Designing an antibody Fv against an actinomycete N-acetyltransferase

The target is an N-acetyltransferase from Actinomycetota, or possibly one domain of it, with this sequence: MPIEVVDNAAESRFEILVDGKVAGFADYLLLPTKIVFTHTEVRSEYEGQGLASRLIKHALDVSRDTGLTVVPQCPYVTRLIERNPEYKDLLDASVTG

The site combines a helical patch bearing an acidic side chain, a hydrophobic strand surface and neighbouring loops. The binder is an antibody Fv, which starts as: VH: QVQLVQSGAEVKKPGASVKVSCKASGYTFTDYDENWVRQAPGQGLEWMGEIYHGNRFIYYDEKFQGRVTMTRDTSISTAYMELSRLRSDDTAVYYCARRDKGGPRREEYWGQGTTVTVSS VL: DIQMTQSPSFLSASVGDRVTITCRASQSIDMRLAWYQQKPEKAPKRLIYKANNLQSGVPSRFSGSGSGTEFTLTISSLQPEDFATYYCQQQYMLPWTFGQGTKLEIK

The two are predicted to dock like this:
Amino acid sequence: MPIEVVDNAAESRFEILVDGKVAGFADYLLLPTKIVFTHTEVRSEYEGQGLASRLIKHALDVSRDTGLTVVPQCPYVTRLIERNPEYKDLLDASVTG
Amino acid sequence: QVQLVQSGAEVKKPGASVKVSCKASGYTFTDYDENWVRQAPGQGLEWMGEIYHGNRFIYYDEKFQGRVTMTRDTSISTAYMELSRLRSDDTAVYYCARRDKGGPRREEYWGQGTTVTVSS
Amino acid sequence: DIQMTQSPSFLSASVGDRVTITCRASQSIDMRLAWYQQKPEKAPKRLIYKANNLQSGVPSRFSGSGSGTEFTLTISSLQPEDFATYYCQQQYMLPWTFGQGTKLEIK
Repeated sequence: MPIEVVDNAAESRFEILVDGKVAGFADYLLLPTKIVFTHTEVRSEYEGQGLASRLIKHALDVSRDTGLTVVPQCPYVTRLIERNPEYKDLLDASVTG
Repeated sequence: QVQLVQSGAEVKKPGASVKVSCKASGYTFTDYDENWVRQAPGQGLEWMGEIYHGNRFIYYDEKFQGRVTMTRDTSISTAYMELSRLRSDDTAVYYCARRDKGGPRREEYWGQGTTVTVSS
Repeated sequence: DIQMTQSPSFLSASVGDRVTITCRASQSIDMRLAWYQQKPEKAPKRLIYKANNLQSGVPSRFSGSGSGTEFTLTISSLQPEDFATYYCQQQYMLPWTFGQGTKLEIK
């Protein structure tokens, strides 16, 4: 039962896979210097396992490694950054508060 | 039956503004994003911008930045595109379109187009 | 911005011919490419999404292929109703740019 996070560029979303099956995803819009996270979802049968946190942390790590700033338009991403301030430096200059 | 019905043709003078409406029916308006595309006579398609998820994120192509405003009135399921400081080269047919959101049902719908003529 | 270049810009062919239109992106767009058909005085109609997925209700003579920077739309046996202008559009990175179009005339 391996857990893996992949960037599904064909669907413009990160996916978290459990035993090769999509358990959740984080939709994005890509701009030249930034990434906008628009929706995050974990399927109900996988809730309570920390999968959303793992998914979003990986997505943020990839964003940093790619040189993209982050625009959170999704509550999961916003809350994760609030709880994990090491990601705050990724916030795009347009994001205030 | 998904439909996007646009407002009628407009004739404007240079320097004026135009506001094109796009009324949606047959789907839950707030679940989808709207984008706008124009086409000058005899020319290709030009993507103008998109408004996402209840005005939380709006992107305008750089070419139109500062002159275009895209809005929505969810109470009447209507999207708007306003273009200001019109020039003769803004003469075009303006289309609204609803993009799919992925998943198994991948359907995209377009309005019938609104002709805007800018002449002195 | 990602530039999309179509070739040819103009094509004349006979009913029954196999027609190929290509689209090149200025950088990789993975498979985030759509093909549109537009008939005179009509809104565009999407034929293909994600490079090779046929839109529901589109005849099976239409197909798409490619990934990265090079993409192809193929019409396997041209029909009279296929007279139109064809556009590719990348949907990988905003702004979602169109190719310049390919006008297809039927002999």

HC and LC mark the binder's heavy and light chains, each numbered sequentially. Every structure and binding outcome here is computed, and none is measured.

At the start, CDR-H2 and CDR-L3 cover the strand carrying target Leu29, Leu30 and Leu31. CDR-L1 meets target Ala9, Ala10 and Ser12, while HC Arg106 and LC Lys50 form salt bridges with target Glu11. This design is the initial running best.

Variant 1 is LC p.Met93Asp, replacing a CDR-L3 methionine that rests against target Leu30, Leu31 and Pro32. Predicted affinity falls sharply. No reliable complex emerges, but a carboxylate is probably costly to bury against three nonpolar residues.

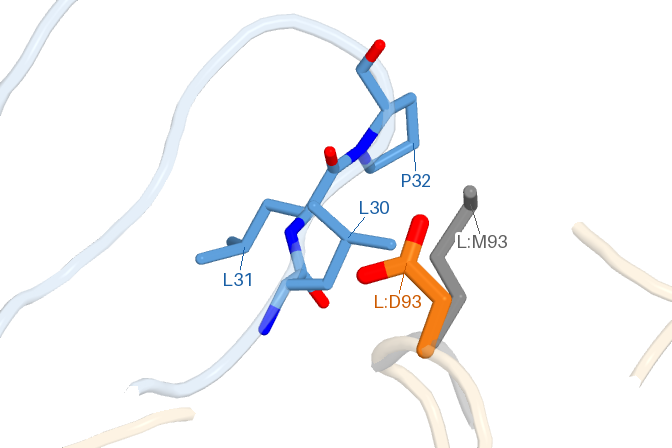
LC p.Met93Asp is overlaid on the earlier pose, with the old side chain gray, the new one orange, and target Leu30, Leu31 and Pro32 blue. Each close-up shows one of several predicted models, with close polar atoms joined by dashes; the text goes by what most predictions agree on, which may be fewer bonds.

Variant 2 is HC p.Phe57Arg + LC p.Asp30Ser + LC p.Met93Asp. The CDR-H2 phenylalanine touches target Leu29, Val36 and Gln73, the CDR-L1 aspartate touches target Ala9, and the methionine sits as before. The result is a large predicted loss. The binder cannot be placed with confidence, and since LC Asp93 alone has that effect, the other substitutions cannot be judged.

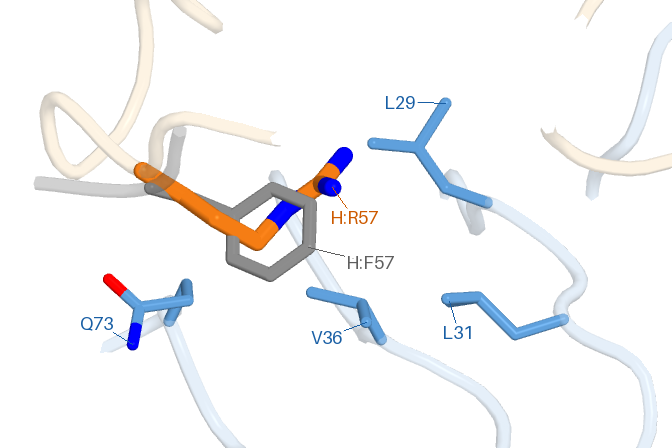
HC p.Phe57Arg is overlaid on the earlier pose beside target Leu29, Leu31, Val36 and Gln73.

Variant 3, HC p.Arg56Leu + HC p.Phe57Tyr, alters the same phenylalanine and its neighbour, an arginine that lies against target Gln73 and hydrogen-bonds to its backbone. By the model, it is far less likely to bind. There is no dependable pose to inspect. Leucine cannot make the arginine's side-chain hydrogen bond, though either substitution could contribute.

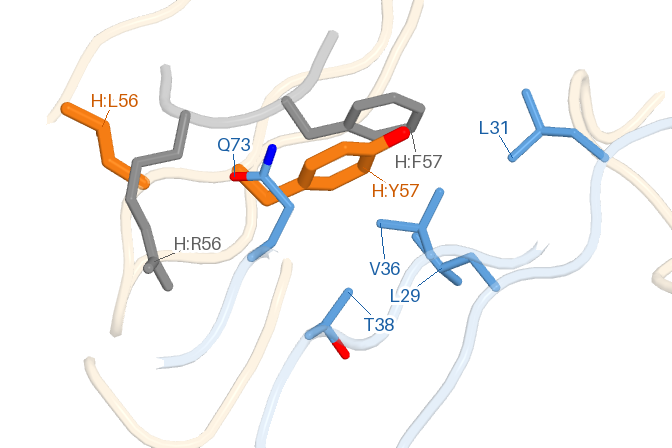
HC p.Arg56Leu + HC p.Phe57Tyr appear with target Leu29, Val36, Thr38 and Gln73.

Variant 4, LC p.Met93Phe, offers target Leu30, Leu31 and Pro32 an aromatic ring in place of methionine. This is expected to hurt badly, and the binder's placement becomes uncertain. With aspartate and phenylalanine both disfavored, the position seems to need flexibility as well as nonpolar character.

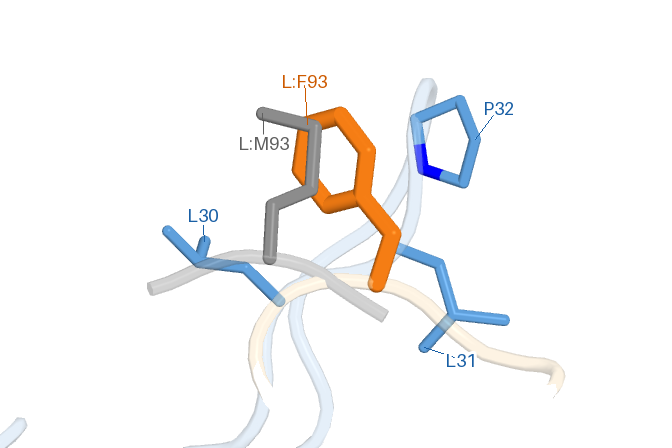
LC p.Met93Phe is shown with target Leu30, Leu31 and Pro32.

Variant 5, HC p.Arg56Gly, removes the side chain that reaches target Gln73. Predicted affinity is much lower, with no trustworthy complex. The missing contact may matter, or glycine may leave CDR-H2 too loose to hold its shape.

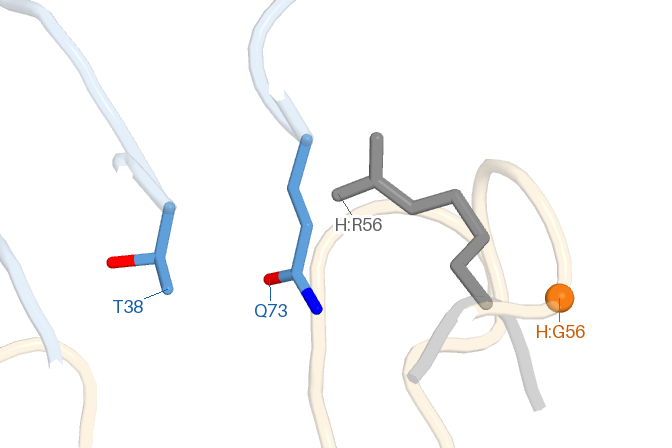
HC p.Arg56Gly is shown near target Thr38 and Gln73.

Variant 6, HC p.Asn55Ser, shortens a CDR-H2 residue that has no consistent target contact. Predicted affinity rises, and this becomes the running best. The serine settles against target Gln73, while HC Arg56 gives up its packing there and its bond to that residue's backbone. The smaller side chain may let the loop seat differently, making those arginine contacts dispensable.

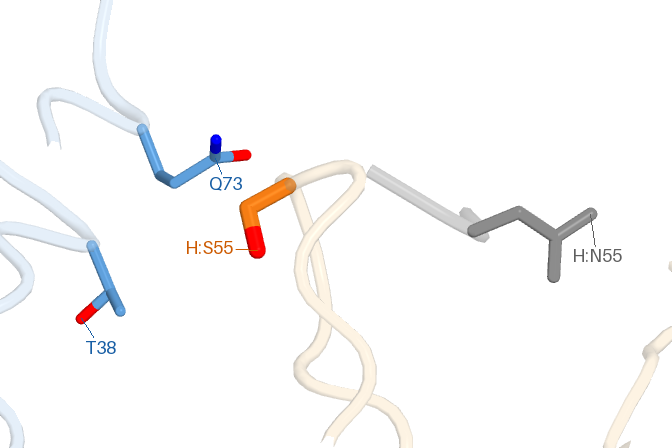
HC p.Asn55Ser appears with target Thr38 and Gln73, the old binder overlaid on the new pose.

Variant 7 is HC p.Arg56Leu + HC p.Arg106Lys + LC p.Arg32Tyr. HC Arg56 now bonds to target Gln73 through its own backbone, and HC Arg106 in CDR-H3 pairs with target Glu11. LC Arg32 in CDR-L1 lies against target Ala10, hydrogen-bonding to its backbone and to target Ser12. Predicted affinity falls steeply, and no pose is convincing. Disturbing the polar contacts around the helix is a plausible cause, but no single substitution can be blamed.

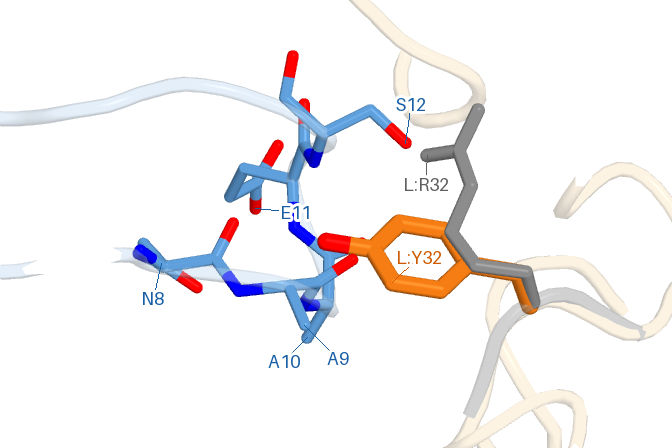
LC p.Arg32Tyr is overlaid on the earlier pose beside target Asn8 through Ser12.

Variant 8 is LC p.Asp30Asn + LC p.Trp96Tyr. The aspartate touches target Ala9, and the CDR-L3 tryptophan only grazes target Leu29. The pair gives a predicted gain, and both are carried forward. The new residues make the same contacts as the old, so contacts do not explain it. Removing a negative charge near an acidic patch might help, as might the smaller ring.

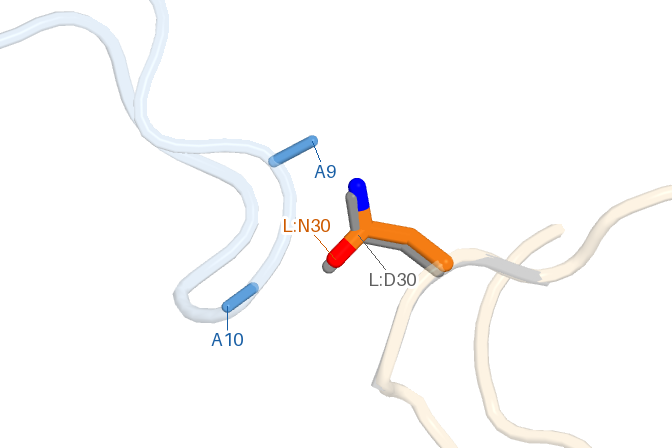
LC p.Asp30Asn is shown with target Ala9 and Ala10.

Variant 9 is HC p.Ser55Asn + LC p.Gln91Asp. At this stage the serine only brushes target Gln73, and the CDR-L3 glutamine has no stable contact. Predicted affinity is about the same, so neither is kept. The restored asparagine loses touch with the target, and the aspartate just reaches target Ser12. The effects may both be small, or they may cancel.

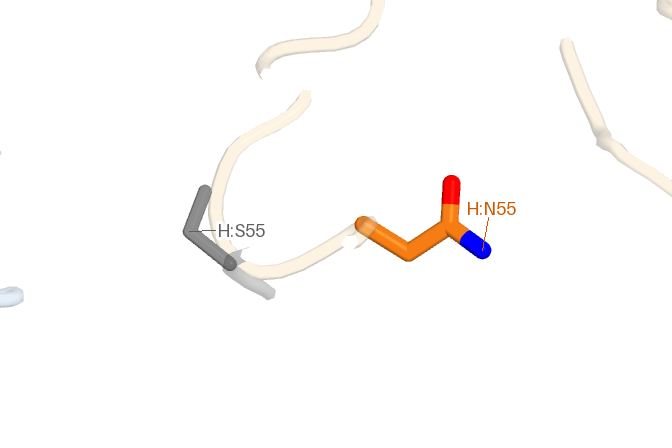
HC p.Ser55Asn is shown with the old binder overlaid on the new pose and no target residue close enough to draw.

Variant 10, HC p.His53Arg, lengthens a CDR-H2 residue that makes no regular contact. Predicted affinity is essentially unchanged, and the running best stands. The arginine does lie against target His39 and hydrogen-bond to it. Perhaps the cost of ordering and desolvating a long side chain offsets the new contact.

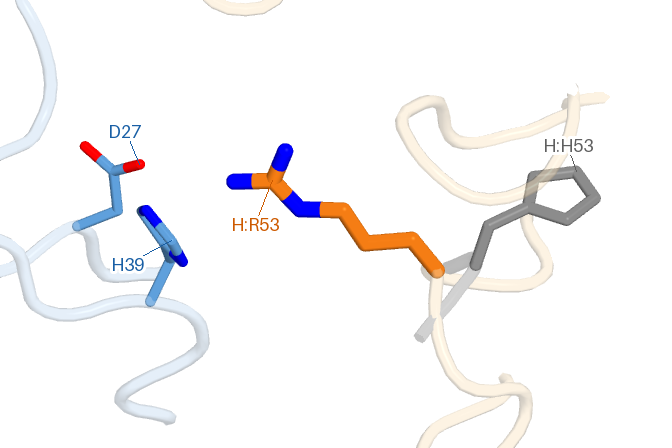
HC p.His53Arg appears with target Asp27 and His39.

Variant 11 is LC p.Asn30Trp + LC p.Lys50Tyr. The asparagine touches target Ala9, while the CDR-L2 lysine lies along target Ala10 and Glu11 and forms a salt bridge with the latter. The predicted loss is large. Tryptophan finds no lasting contact, and tyrosine meets target Ala9 and Ala10 without replacing the salt bridge. LC Arg32 also loses its packing against target Ala10, as does LC Met93 against target Leu30. Lost charge pairing and added bulk may both unsettle the light chain.

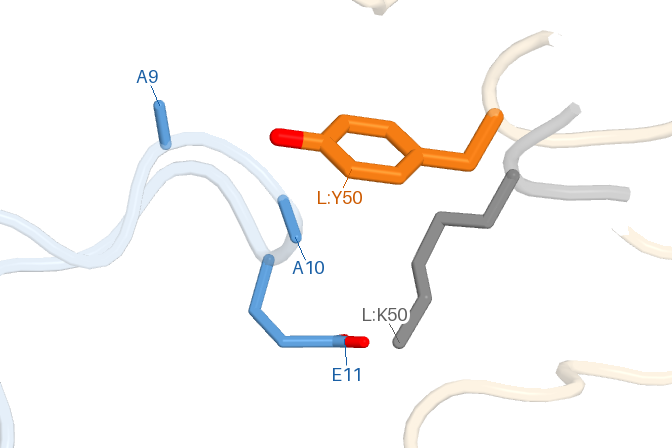
LC p.Lys50Tyr is shown with target Ala9, Ala10 and Glu11.

Variant 12, LC p.Asn30Gly + LC p.Arg32Gly, removes side chains that meet target Ala9, Ala10 and Ser12. By the model, this design is much less likely to bind. It has no credible placement, probably because glycines cannot supply those contacts and also make CDR-L1 more mobile.

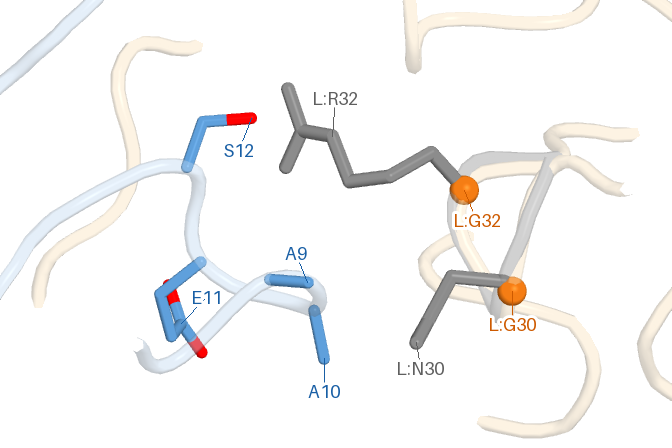
LC p.Asn30Gly + LC p.Arg32Gly are overlaid on the earlier pose beside target Ala9 through Ser12.

Variant 13 is HC p.Tyr52Glu + HC p.Phe57Tyr + LC p.Met31Ile. In CDR-H2, the tyrosine touches target Leu29 and the phenylalanine touches target Leu29, Val36 and Gln73. The CDR-L1 methionine touches target Ala10. Predicted affinity is higher, and all three enter the running best.

HC Glu52 keeps target Leu29 and adds Thr38, while HC Tyr57 keeps only target Val36 and Gln73. LC Ile31 still meets target Ala10, and LC Lys50 stops packing against target Glu11 but retains the salt bridge. More polar side chains may suit the polar edge of the strand surface, although the credit cannot be divided. HC Tyr57 is tolerated here, which points tentatively to HC Leu56 as the problem in variant 3.

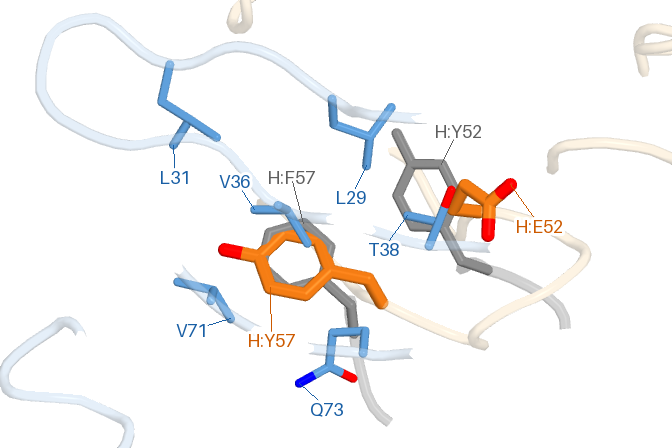
HC p.Tyr52Glu + HC p.Phe57Tyr appear with target Leu29, Val36, Thr38, Val71 and Gln73.

Variant 14, LC p.Asn30Leu, replaces the amide beside target Ala9 with a hydrocarbon of similar size. Predicted affinity falls a long way. Leucine still touches that alanine, so the contacts offer no explanation. The position may need a polar group for solvation or loop shape.

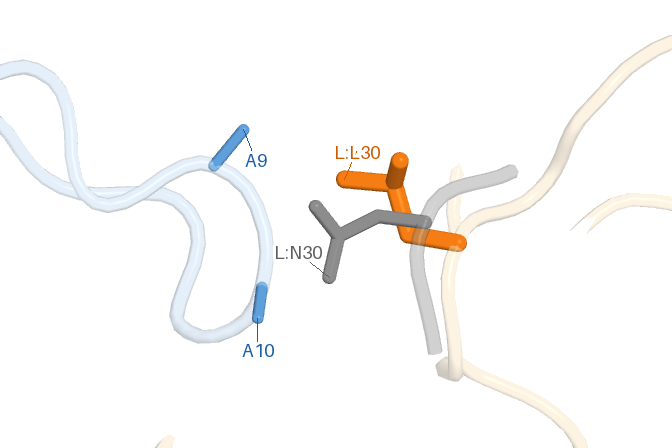
LC p.Asn30Leu is shown with target Ala9 and Ala10.

Variant 15 is HC p.Tyr57Phe + LC p.Asn30Gln, changing the tyrosine on target Val36 and Gln73 and the asparagine on target Ala9. The pair is expected to hurt and is not kept. Both new residues preserve those contacts, and phenylalanine even regains target Leu29, so lost contacts are not the explanation. The missing hydroxyl or the longer amide could be responsible.

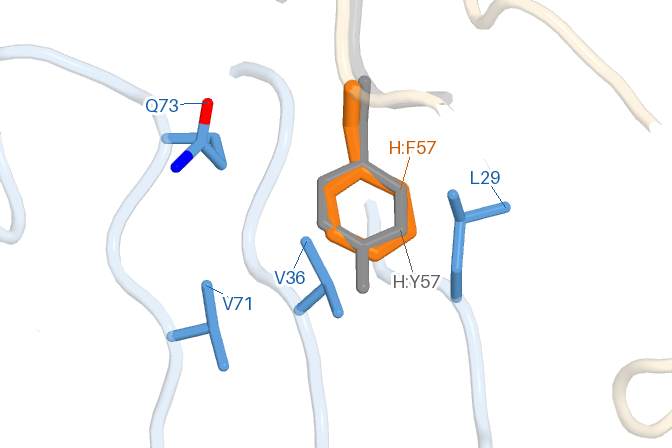
HC p.Tyr57Phe appears with target Leu29, Val36, Val71 and Gln73.

Variant 16, HC p.Arg56Asn, replaces an arginine that by now has no persistent target contact. Predicted affinity holds about level, and the arginine stays. Asparagine makes no steady contact either. The earlier losses involving glycine and leucine may therefore reflect loop shape, or contacts that mattered only in those earlier designs.

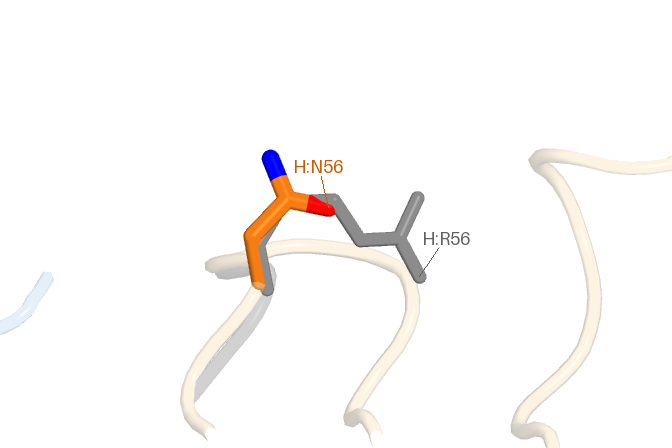
HC p.Arg56Asn is shown with no target residue near enough to draw.

The overall best is variant 13, whose predicted affinity is far higher than that of the start and whose interface is modelled with confidence. It carries HC p.Tyr52Glu + HC p.Asn55Ser + HC p.Phe57Tyr + LC p.Asp30Asn + LC p.Met31Ile + LC p.Trp96Tyr.

Its sequence is: VH: QVQLVQSGAEVKKPGASVKVSCKASGYTFTDYDENWVRQAPGQGLEWMGEIEHGSRYIYYDEKFQGRVTMTRDTSISTAYMELSRLRSDDTAVYYCARRDKGGPRREEYWGQGTTVTVSS VL: DIQMTQSPSFLSASVGDRVTITCRASQSINIRLAWYQQKPEKAPKRLIYKANNLQSGVPSRFSGSGSGTEFTLTISSLQPEDFATYYCQQQYMLPYTFGQGTKLEIK

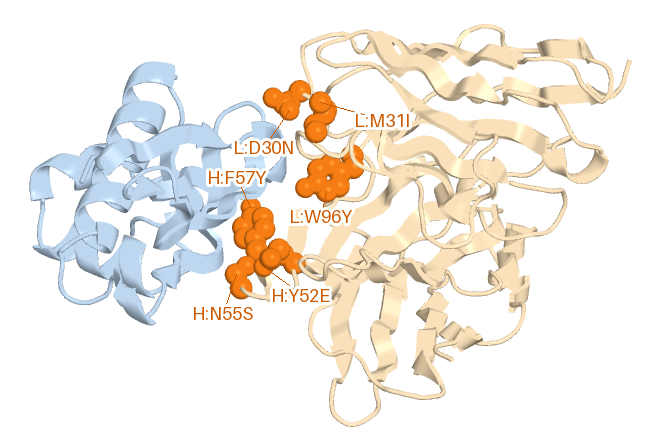
The whole final complex has the target pale blue, the binder pale orange, and side chains that differ from the start as orange spheres.

On this target's strand surface, the predictions favor close nonpolar packing. Flexible LC Met93 covers target Leu30, Leu31 and Pro32, supported by LC Tyr92, HC Tyr59 and LC Leu94, which also pairs its backbone with that of target Leu30. Toward target Thr38 and Gln73, they favor small HC Ser55, the only substitution with a predicted gain on its own, along with HC Glu52 and HC Tyr57, whose support comes from combined substitutions.

At the helix, the favored design keeps positive HC Arg106 and LC Lys50 at target Glu11, hydrogen-bonding LC Arg32 at target Ala10 and Ser12, nonpolar LC Ile31 at target Ala10, and compact, polar LC Asn30 at target Ala9. The predictions argue directly against aspartate or phenylalanine at LC 93, leucine at LC 30 and, at least in the starting loop, glycine at HC 56. They also disfavor combinations that replace the basic residues facing the helix with aromatic rings or glycine, and they give no reason to value an extra contact for its own sake.